# Interface edits in a minibinder designed against Cas2

The binder covered a face of Cas2 built from β-strands and their neighbouring loops, with hydrophobic side chains in the middle and polar and charged ones around them. The target was the CRISPR-associated endoribonuclease Cas2 from Actinomycetota, possibly a single domain of it, and the binder was an 81-residue miniprotein.

Target sequence: MDLLVAYDVATRDREGERRLAEVAAVCERYGVRVQYSVFECRLTATAAESLVVELEATILPSDDSVLIYRFPGDLRTSRQALGRRRGSGPAGPWIV

Starting binder: SKIRPIYQQLLQDEDGNFYYRVRERGEVRKERVTYEQAKQILIDLLEMDMRNPDAYEVDDEPDDVEGLESYVTVVVEVEED

The two are predicted to dock like this:
Amino acid sequence: MDLLVAYDVATRDREGERRLAEVAAVCERYGVRVQYSVFECRLTATAAESLVVELEATILPSDDSVLIYRFPGDLRTSRQALGRRRGSGPAGPWIV
Amino acid sequence: SKIRPIYQQLLQDEDGNFYYRVRERGEVRKERVTYEQAKQILIDLLEMDMRNPDAYEVDDEPDDVEGLESYVTVVVEVEED
Repeated sequence: MDLLVAYDVATRDREGERRLAEVAAVCERYGVRVQYSVFECRLTATAAESLVVELEATILPSDDSVLIYRFPGDLRTSRQALGRRRGSGPAGPWIV
Repeated sequence: SKIRPIYQQLLQDEDGNFYYRVRERGEVRKERVTYEQAKQILIDLLEMDMRNPDAYEVDDEPDDVEGLESYVTVVVEVEED
């Protein structure tokens, strides 16, 4: 699987800075940095599941966001979001 | 000063072709792109999205090709002169 992992960690304090460093370190073990906040990870399905588990254990869900895209892939199943909901989708009401 | 949004999207049709769509001041420009171009566009748009400190309303819907789906939509704010 060819994954793109993008993250936004809230760095309001020292704990946020520590989480940012940890998220980056996790991503570096699984893939290659392609932008400041984006990694490309070429993984088996099992390794991809491990990456998601590690990211979930590292982020603060109320504050931090991770987007994971399988590219290329079916748009319905190619996108996974962890943590705080972002405004990268349509503006307006949340999906109810 | 006035803020003007520039909407950028990576789109895919039902046959798997990729398009890069930009809307600015009501003008829409859409180009078919290769797979390698589409991958790089997605990487760049994701970085812009992650670095954007504010969520803005996005009311731009693709309406010019039936069956288009959006991988990502990013709004870039440009200050008007």

Every structure, and every rise, fall or lack of change reported here, was a computational estimate rather than a measurement. Each mutant was made from and compared with the template, the best design up to that point. Target residues are marked "Cas2", and all others belong to the binder.

## Strand 5 and the flanks of helix 1

Mutant 1 (L10N, Y56H, Y71V) ranked lower than the starting design. Y71, on strand 5, had lain against Cas2 Y69, F71 and L75 and hydrogen-bonded to Cas2 Y69 and the G73 backbone. Valine kept no stable contact, and the binder shifted. Since L10 and Y56 had only grazed the target, losing the aromatic ring at 71 was the likeliest cause.

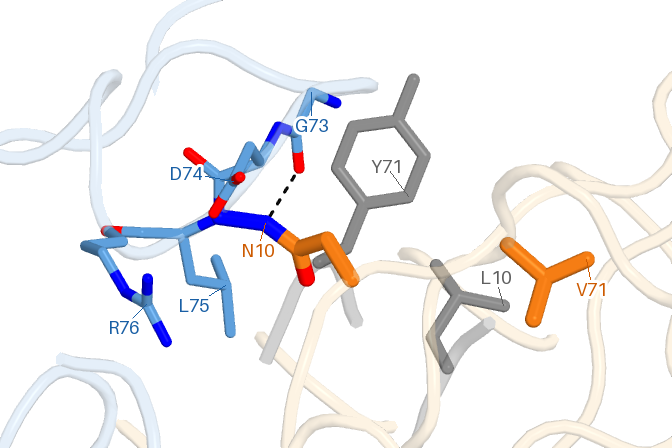
Y71V and L10N near Cas2 G73, D74, L75 and R76, with the old binder laid onto the new pose, old side chains in gray, new ones in orange and target residues in blue. In every panel, a dashed line is a polar contact in that particular model; some don't hold up in repeat predictions, and the text doesn't count them.

Mutant 2, carrying I43T, D49E and Y71T, ranked far lower. It could not be placed reliably on Cas2, so its contacts were unknown. In helix 1, I43 had rested on Cas2 L4, V34 and Q35, and D49 had formed a salt bridge with Cas2 R86. Glutamate preserved that charge, whereas both threonines removed nonpolar surface, plausibly the greater cost.

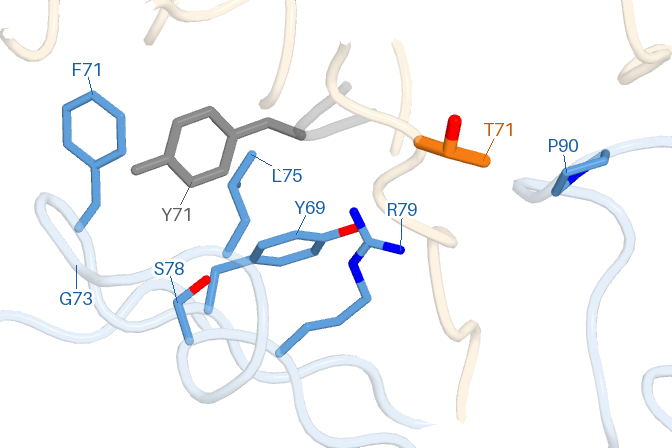
Y71T laid onto the template's pose, among Cas2 Y69, F71, G73, L75, S78, R79 and P90.

With A38K and A55E, mutant 3 also ranked far lower and had no dependable placement. A38, in helix 1, had just reached Cas2 F71, and A55, on strand 4, had brushed Cas2 G87. Long, charged side chains may have fitted poorly in these spaces.

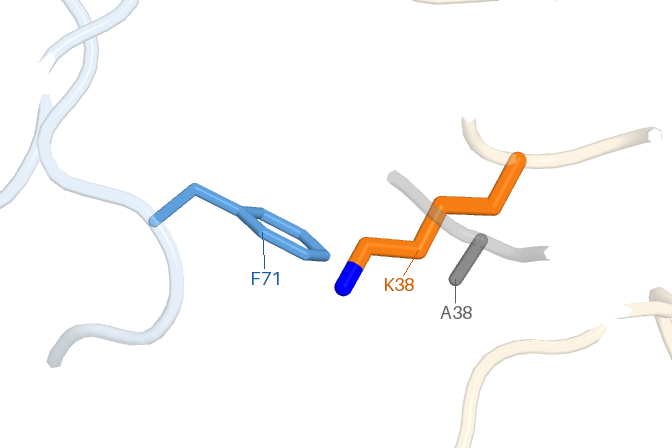
A38K beside Cas2 F71, laid onto the template's pose.

## Strands 4 and 5 and the end of helix 1

Mutant 4 combined E57V with V72I and ranked higher, becoming the template. On strand 5, the longer isoleucine turned a glancing contact with Cas2 Y69 into steady packing. V57 gave up the glutamate's contact with Cas2 A91 and lightly touched Cas2 L67, Y69, R79 and G87. The binder shifted, and E47 and R51 gained contacts with Cas2 Y36. Both edits added hydrophobic surface near the same tyrosine, which may have helped.

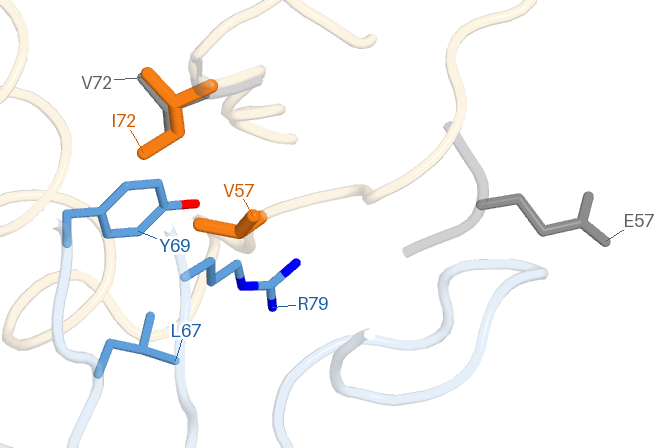
E57V and V72I with Cas2 L67, Y69 and R79, the old binder laid onto the new pose.

The edits D49L, D54N and E69V ranked mutant 5 higher again, and all were carried forward. L49 lost the salt bridge to Cas2 R86 but kept the backbone hydrogen bond, so that charge pair appeared dispensable. Loop position 54 stayed out of contact, and V69, on strand 5, barely reached Cas2 D74. Elsewhere, L10 and S70 engaged Cas2 L75, while Y71 left Cas2 F71. Each edit removed a negative charge, but none could be credited alone.

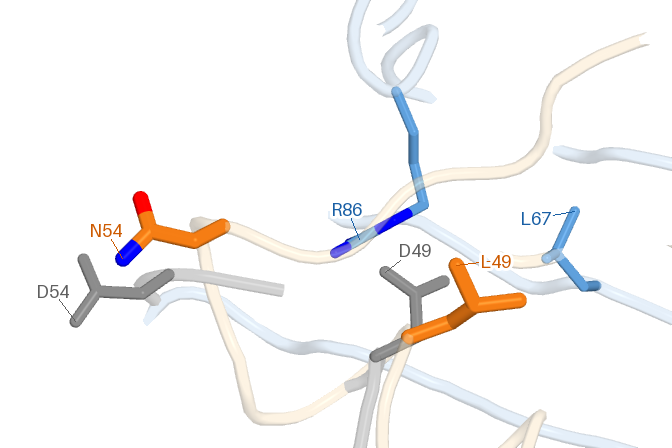
D49L and D54N, shown with Cas2 L67 and R86.

## The binding face of helix 1

Mutant 6 (L42Q, E47Y) ranked far lower, with no trustworthy model of the complex. L42 had sat on Cas2 L4 and F71, a nonpolar patch ill suited to an amide. E47 had lain along Cas2 Q35, Y36 and S37 and hydrogen-bonded to the backbone of the last, a bond that a bulky tyrosine would be unlikely to reproduce. Either edit could have been responsible.

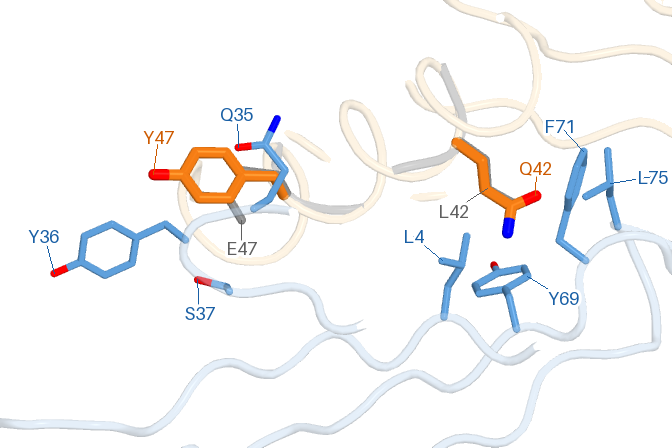
L42Q and E47Y laid onto the template's pose, with Cas2 L4, Q35, Y36, S37, Y69, F71 and L75.

Y35F and E47R together left mutant 7 far lower than the template. F35 retained the tyrosine's packing on Cas2 F71 and P72. R47, however, kept only Cas2 Q35, losing Cas2 Y36 and the S37 hydrogen bond. This pointed to position 47, since a carboxylate can accept a bond from a backbone NH and an arginine side chain cannot.

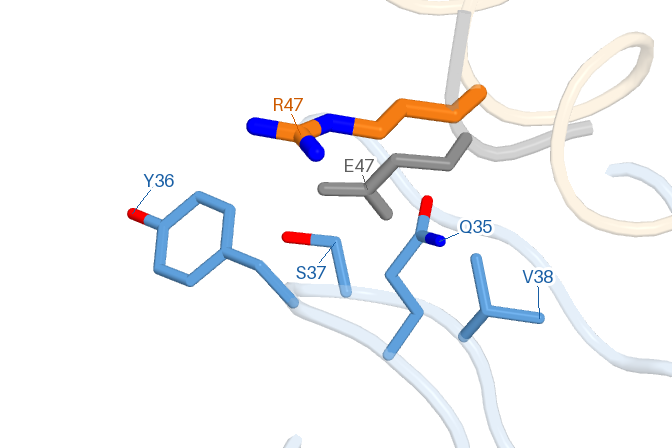
E47R next to Cas2 Q35, Y36, S37 and V38.

Mutant 8, with K39Q and D44L, ranked lower. Q39 still packed on Cas2 F71 and avoided the lysine's closeness to positively charged Cas2 R42, but the salt bridge to Cas2 E40 became a neutral hydrogen bond. L44 could not replace the aspartate's hydrogen bond to Cas2 Q35. L10 and S70 also lost Cas2 L75. The weaker polar pairing probably contributed.

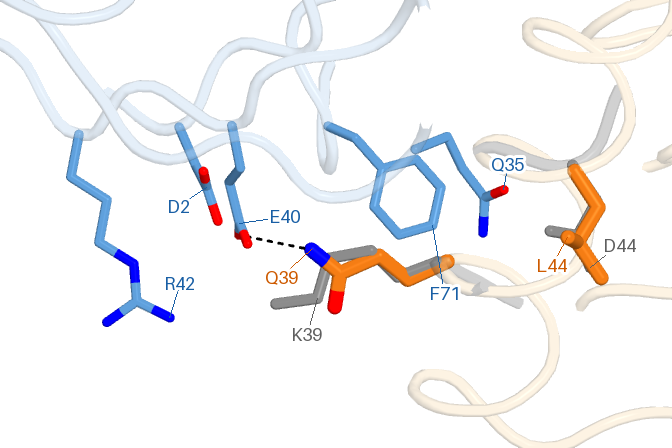
K39Q and D44L with Cas2 D2, Q35, E40, R42 and F71.

M50Q paired with P53E ranked lower as mutant 9. M50 had nestled among Cas2 A6, Y7, D8, S37 and L67. Glutamine kept most of that packing and added hydrogen bonds to Cas2 A6, S65 and R86, while E53, in the following loop, formed salt bridges with Cas2 R84 and R86. The new contacts did not explain the result. Burying a polar amide or losing the proline's rigidity may have outweighed them.

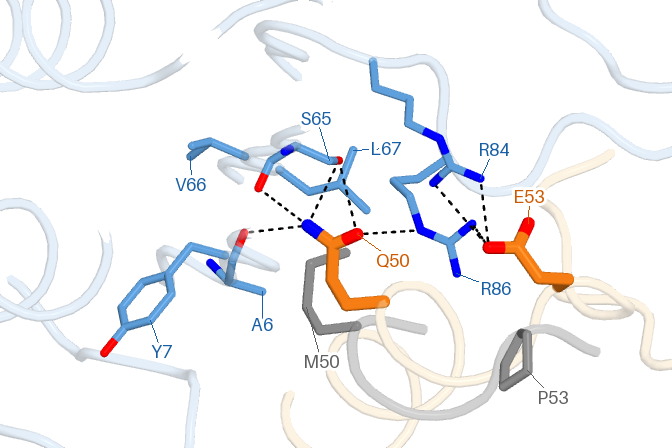
M50Q and P53E with Cas2 A6, Y7, S65, V66, L67, R84 and R86.

Mutant 10 carried A38P, M50R and V57A and ranked far lower, its position on Cas2 uncertain. V57 had no steady contact to lose in this template. Proline could have distorted helix 1, and arginine would have brought a charge into the methionine's pocket, close to Cas2 R86.

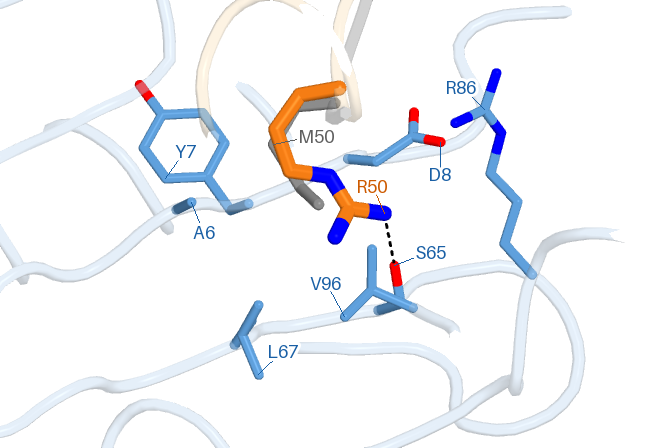
M50R with Cas2 A6, Y7, D8, S65, L67, R86 and V96.

## The rim and the loops

Mutant 11 (F18Y, V58D) ranked higher and became the template. On strand 2, Y18 packed on Cas2 F71 as the phenylalanine had. Loop residue 58, previously out of contact, now just reached Cas2 S88. The clearer gains lay elsewhere: D59 paired with Cas2 R79, L42 reached Cas2 L75, and L46 regained Cas2 A6. The benefit may therefore have been indirect, perhaps through a repositioned acidic loop.

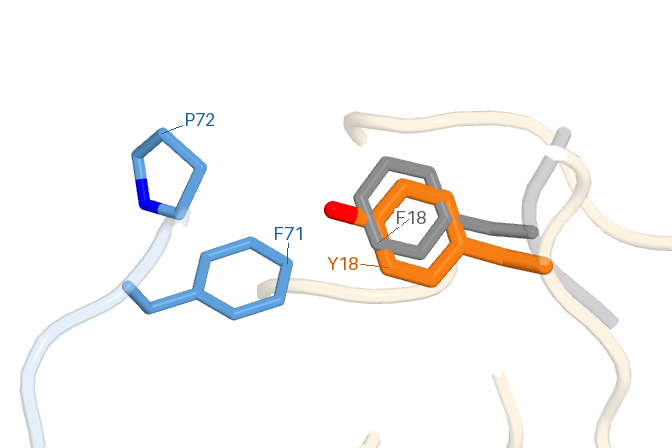
F18Y against Cas2 F71 and P72.

D44H, Y71F and E77L produced a lower rank in mutant 12. H44 lost the hydrogen bond to Cas2 Q35. At position 71, phenylalanine exchanged the tyrosine's contact with Cas2 R76 for Cas2 Y69, F71, L75 and S78, and L77, on strand 5, newly met Cas2 P90. However, S70 lost its bonds to the Cas2 G73 and L75 backbone, and L42 left Cas2 L75. The added packing apparently did not compensate.

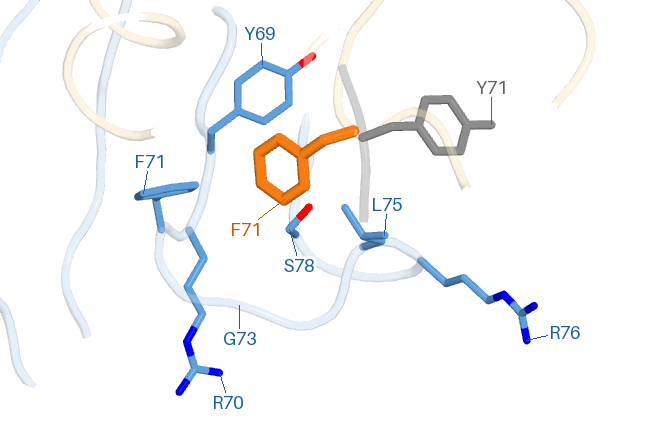
Y71F among Cas2 Y69, R70, F71, G73, L75, R76 and S78.

Mutant 13, with the loop edits N52G, D60E and E61P, ranked lower too. G52 gave up a faint contact with Cas2 R86, and position 60 remained away from the target. P61 removed a salt bridge to Cas2 R76, and the bridge from D59 to Cas2 R79 disappeared as well, suggesting that these charge pairs helped hold the rim.

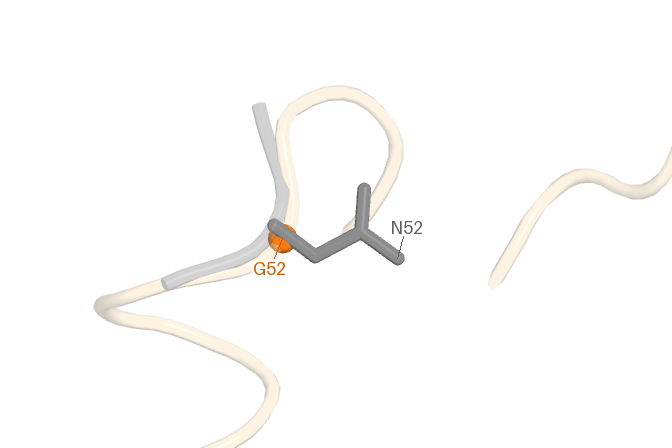
N52G, with no target residue close enough to be drawn.

## Around Cas2 F71 and L75

Mutant 14 (A38E, K39E, Y71F) ranked far lower and could not be positioned with confidence. Reversing the charge at 39 would have set an acid opposite Cas2 E40, the lysine's partner, while E38 added another beside nonpolar Cas2 F71. Repulsion was a plausible cause, although the tyrosine that had rested on Cas2 R76 changed too.

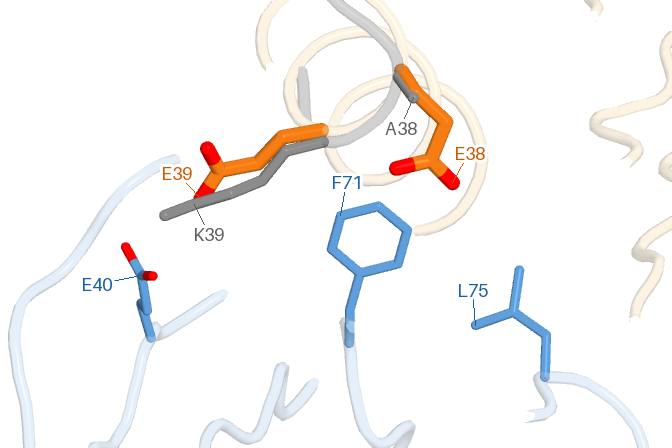
K39E and A38E laid onto the template's pose, near Cas2 E40, F71 and L75.

With Y7M and A38M, mutant 15 ranked lower. Position 7, on strand 1, made no stable target contact before or after. M38 packed on Cas2 F71 and L75, but Y18 and K39 lost Cas2 F71, and Y35 lost Cas2 P72. The larger side chain seemed to displace its neighbours, though an effect of Y7M on the fold could not be excluded.

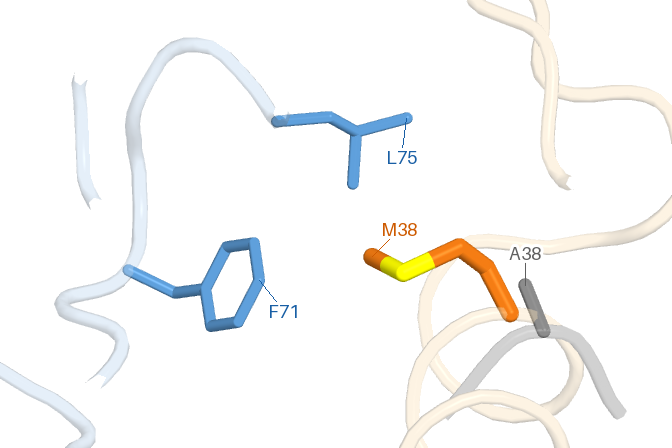
A38M against Cas2 F71 and L75.

Mutant 16, bearing L42T, S70A and E77I, ranked far lower. The smaller, more polar T42 still met Cas2 L4 and F71 but traded Cas2 L75 for Cas2 Y69. A70, lacking a hydroxyl, lost the bonds to the Cas2 G73 and L75 backbone. I77 gained Cas2 W94, while L46 lost Cas2 L4. A looser hold on the loop around Cas2 L75 may have driven the decline.

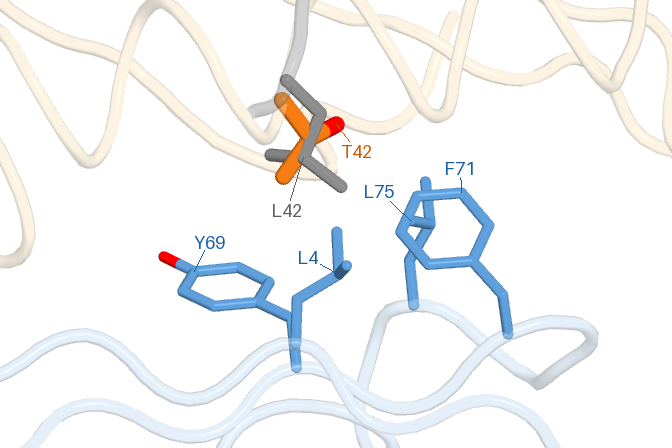
L42T with Cas2 L4, Y69, F71 and L75.

## The complex and its preferences

Mutant 11 was the best design overall. It carried F18Y, D49L, D54N, E57V, V58D, E69V and V72I, ranked far higher than the starting design, and had a confidently predicted interface.

Final binder: SKIRPIYQQLLQDEDGNYYYRVRERGEVRKERVTYEQAKQILIDLLEMLMRNPNAYVDDDEPDDVEGLVSYITVVVEVEED

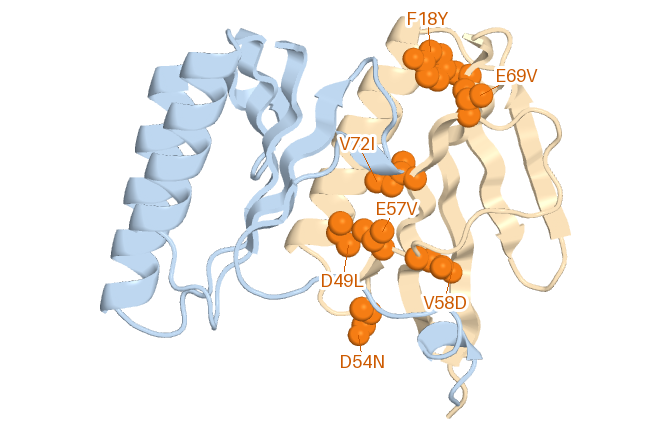
The whole final complex, with Cas2 in pale blue, the binder in pale orange and side chains that differ from the start as orange spheres.

Because edits always came in groups, preferences at single positions remained inferences. The predictions favored a hydrophobic face on helix 1, with L42, I43, L46 and M50 covering Cas2 L4, A6, V34, L67 and Y69. They also favored aromatic rings at 18 and 35 against Cas2 F71, tyrosine at 71, isoleucine at 72 against Cas2 Y69 and L75, and a small residue at 38.

Around this core, the preferred designs kept specific polar partners: K39 for Cas2 E40, D44 for Cas2 Q35, E47 for the Cas2 S37 backbone, and S70 for the Cas2 G73 and L75 backbone. Acidic D59 and E61 faced Cas2 R79 and R76, while position 49 needed no charge. The predictions disfavored polar or charged replacements at 42, 43 and 50, charge reversal at 39 or 47, bulk or proline at 38, small side chains at 71, and new contacts gained at the expense of established ones.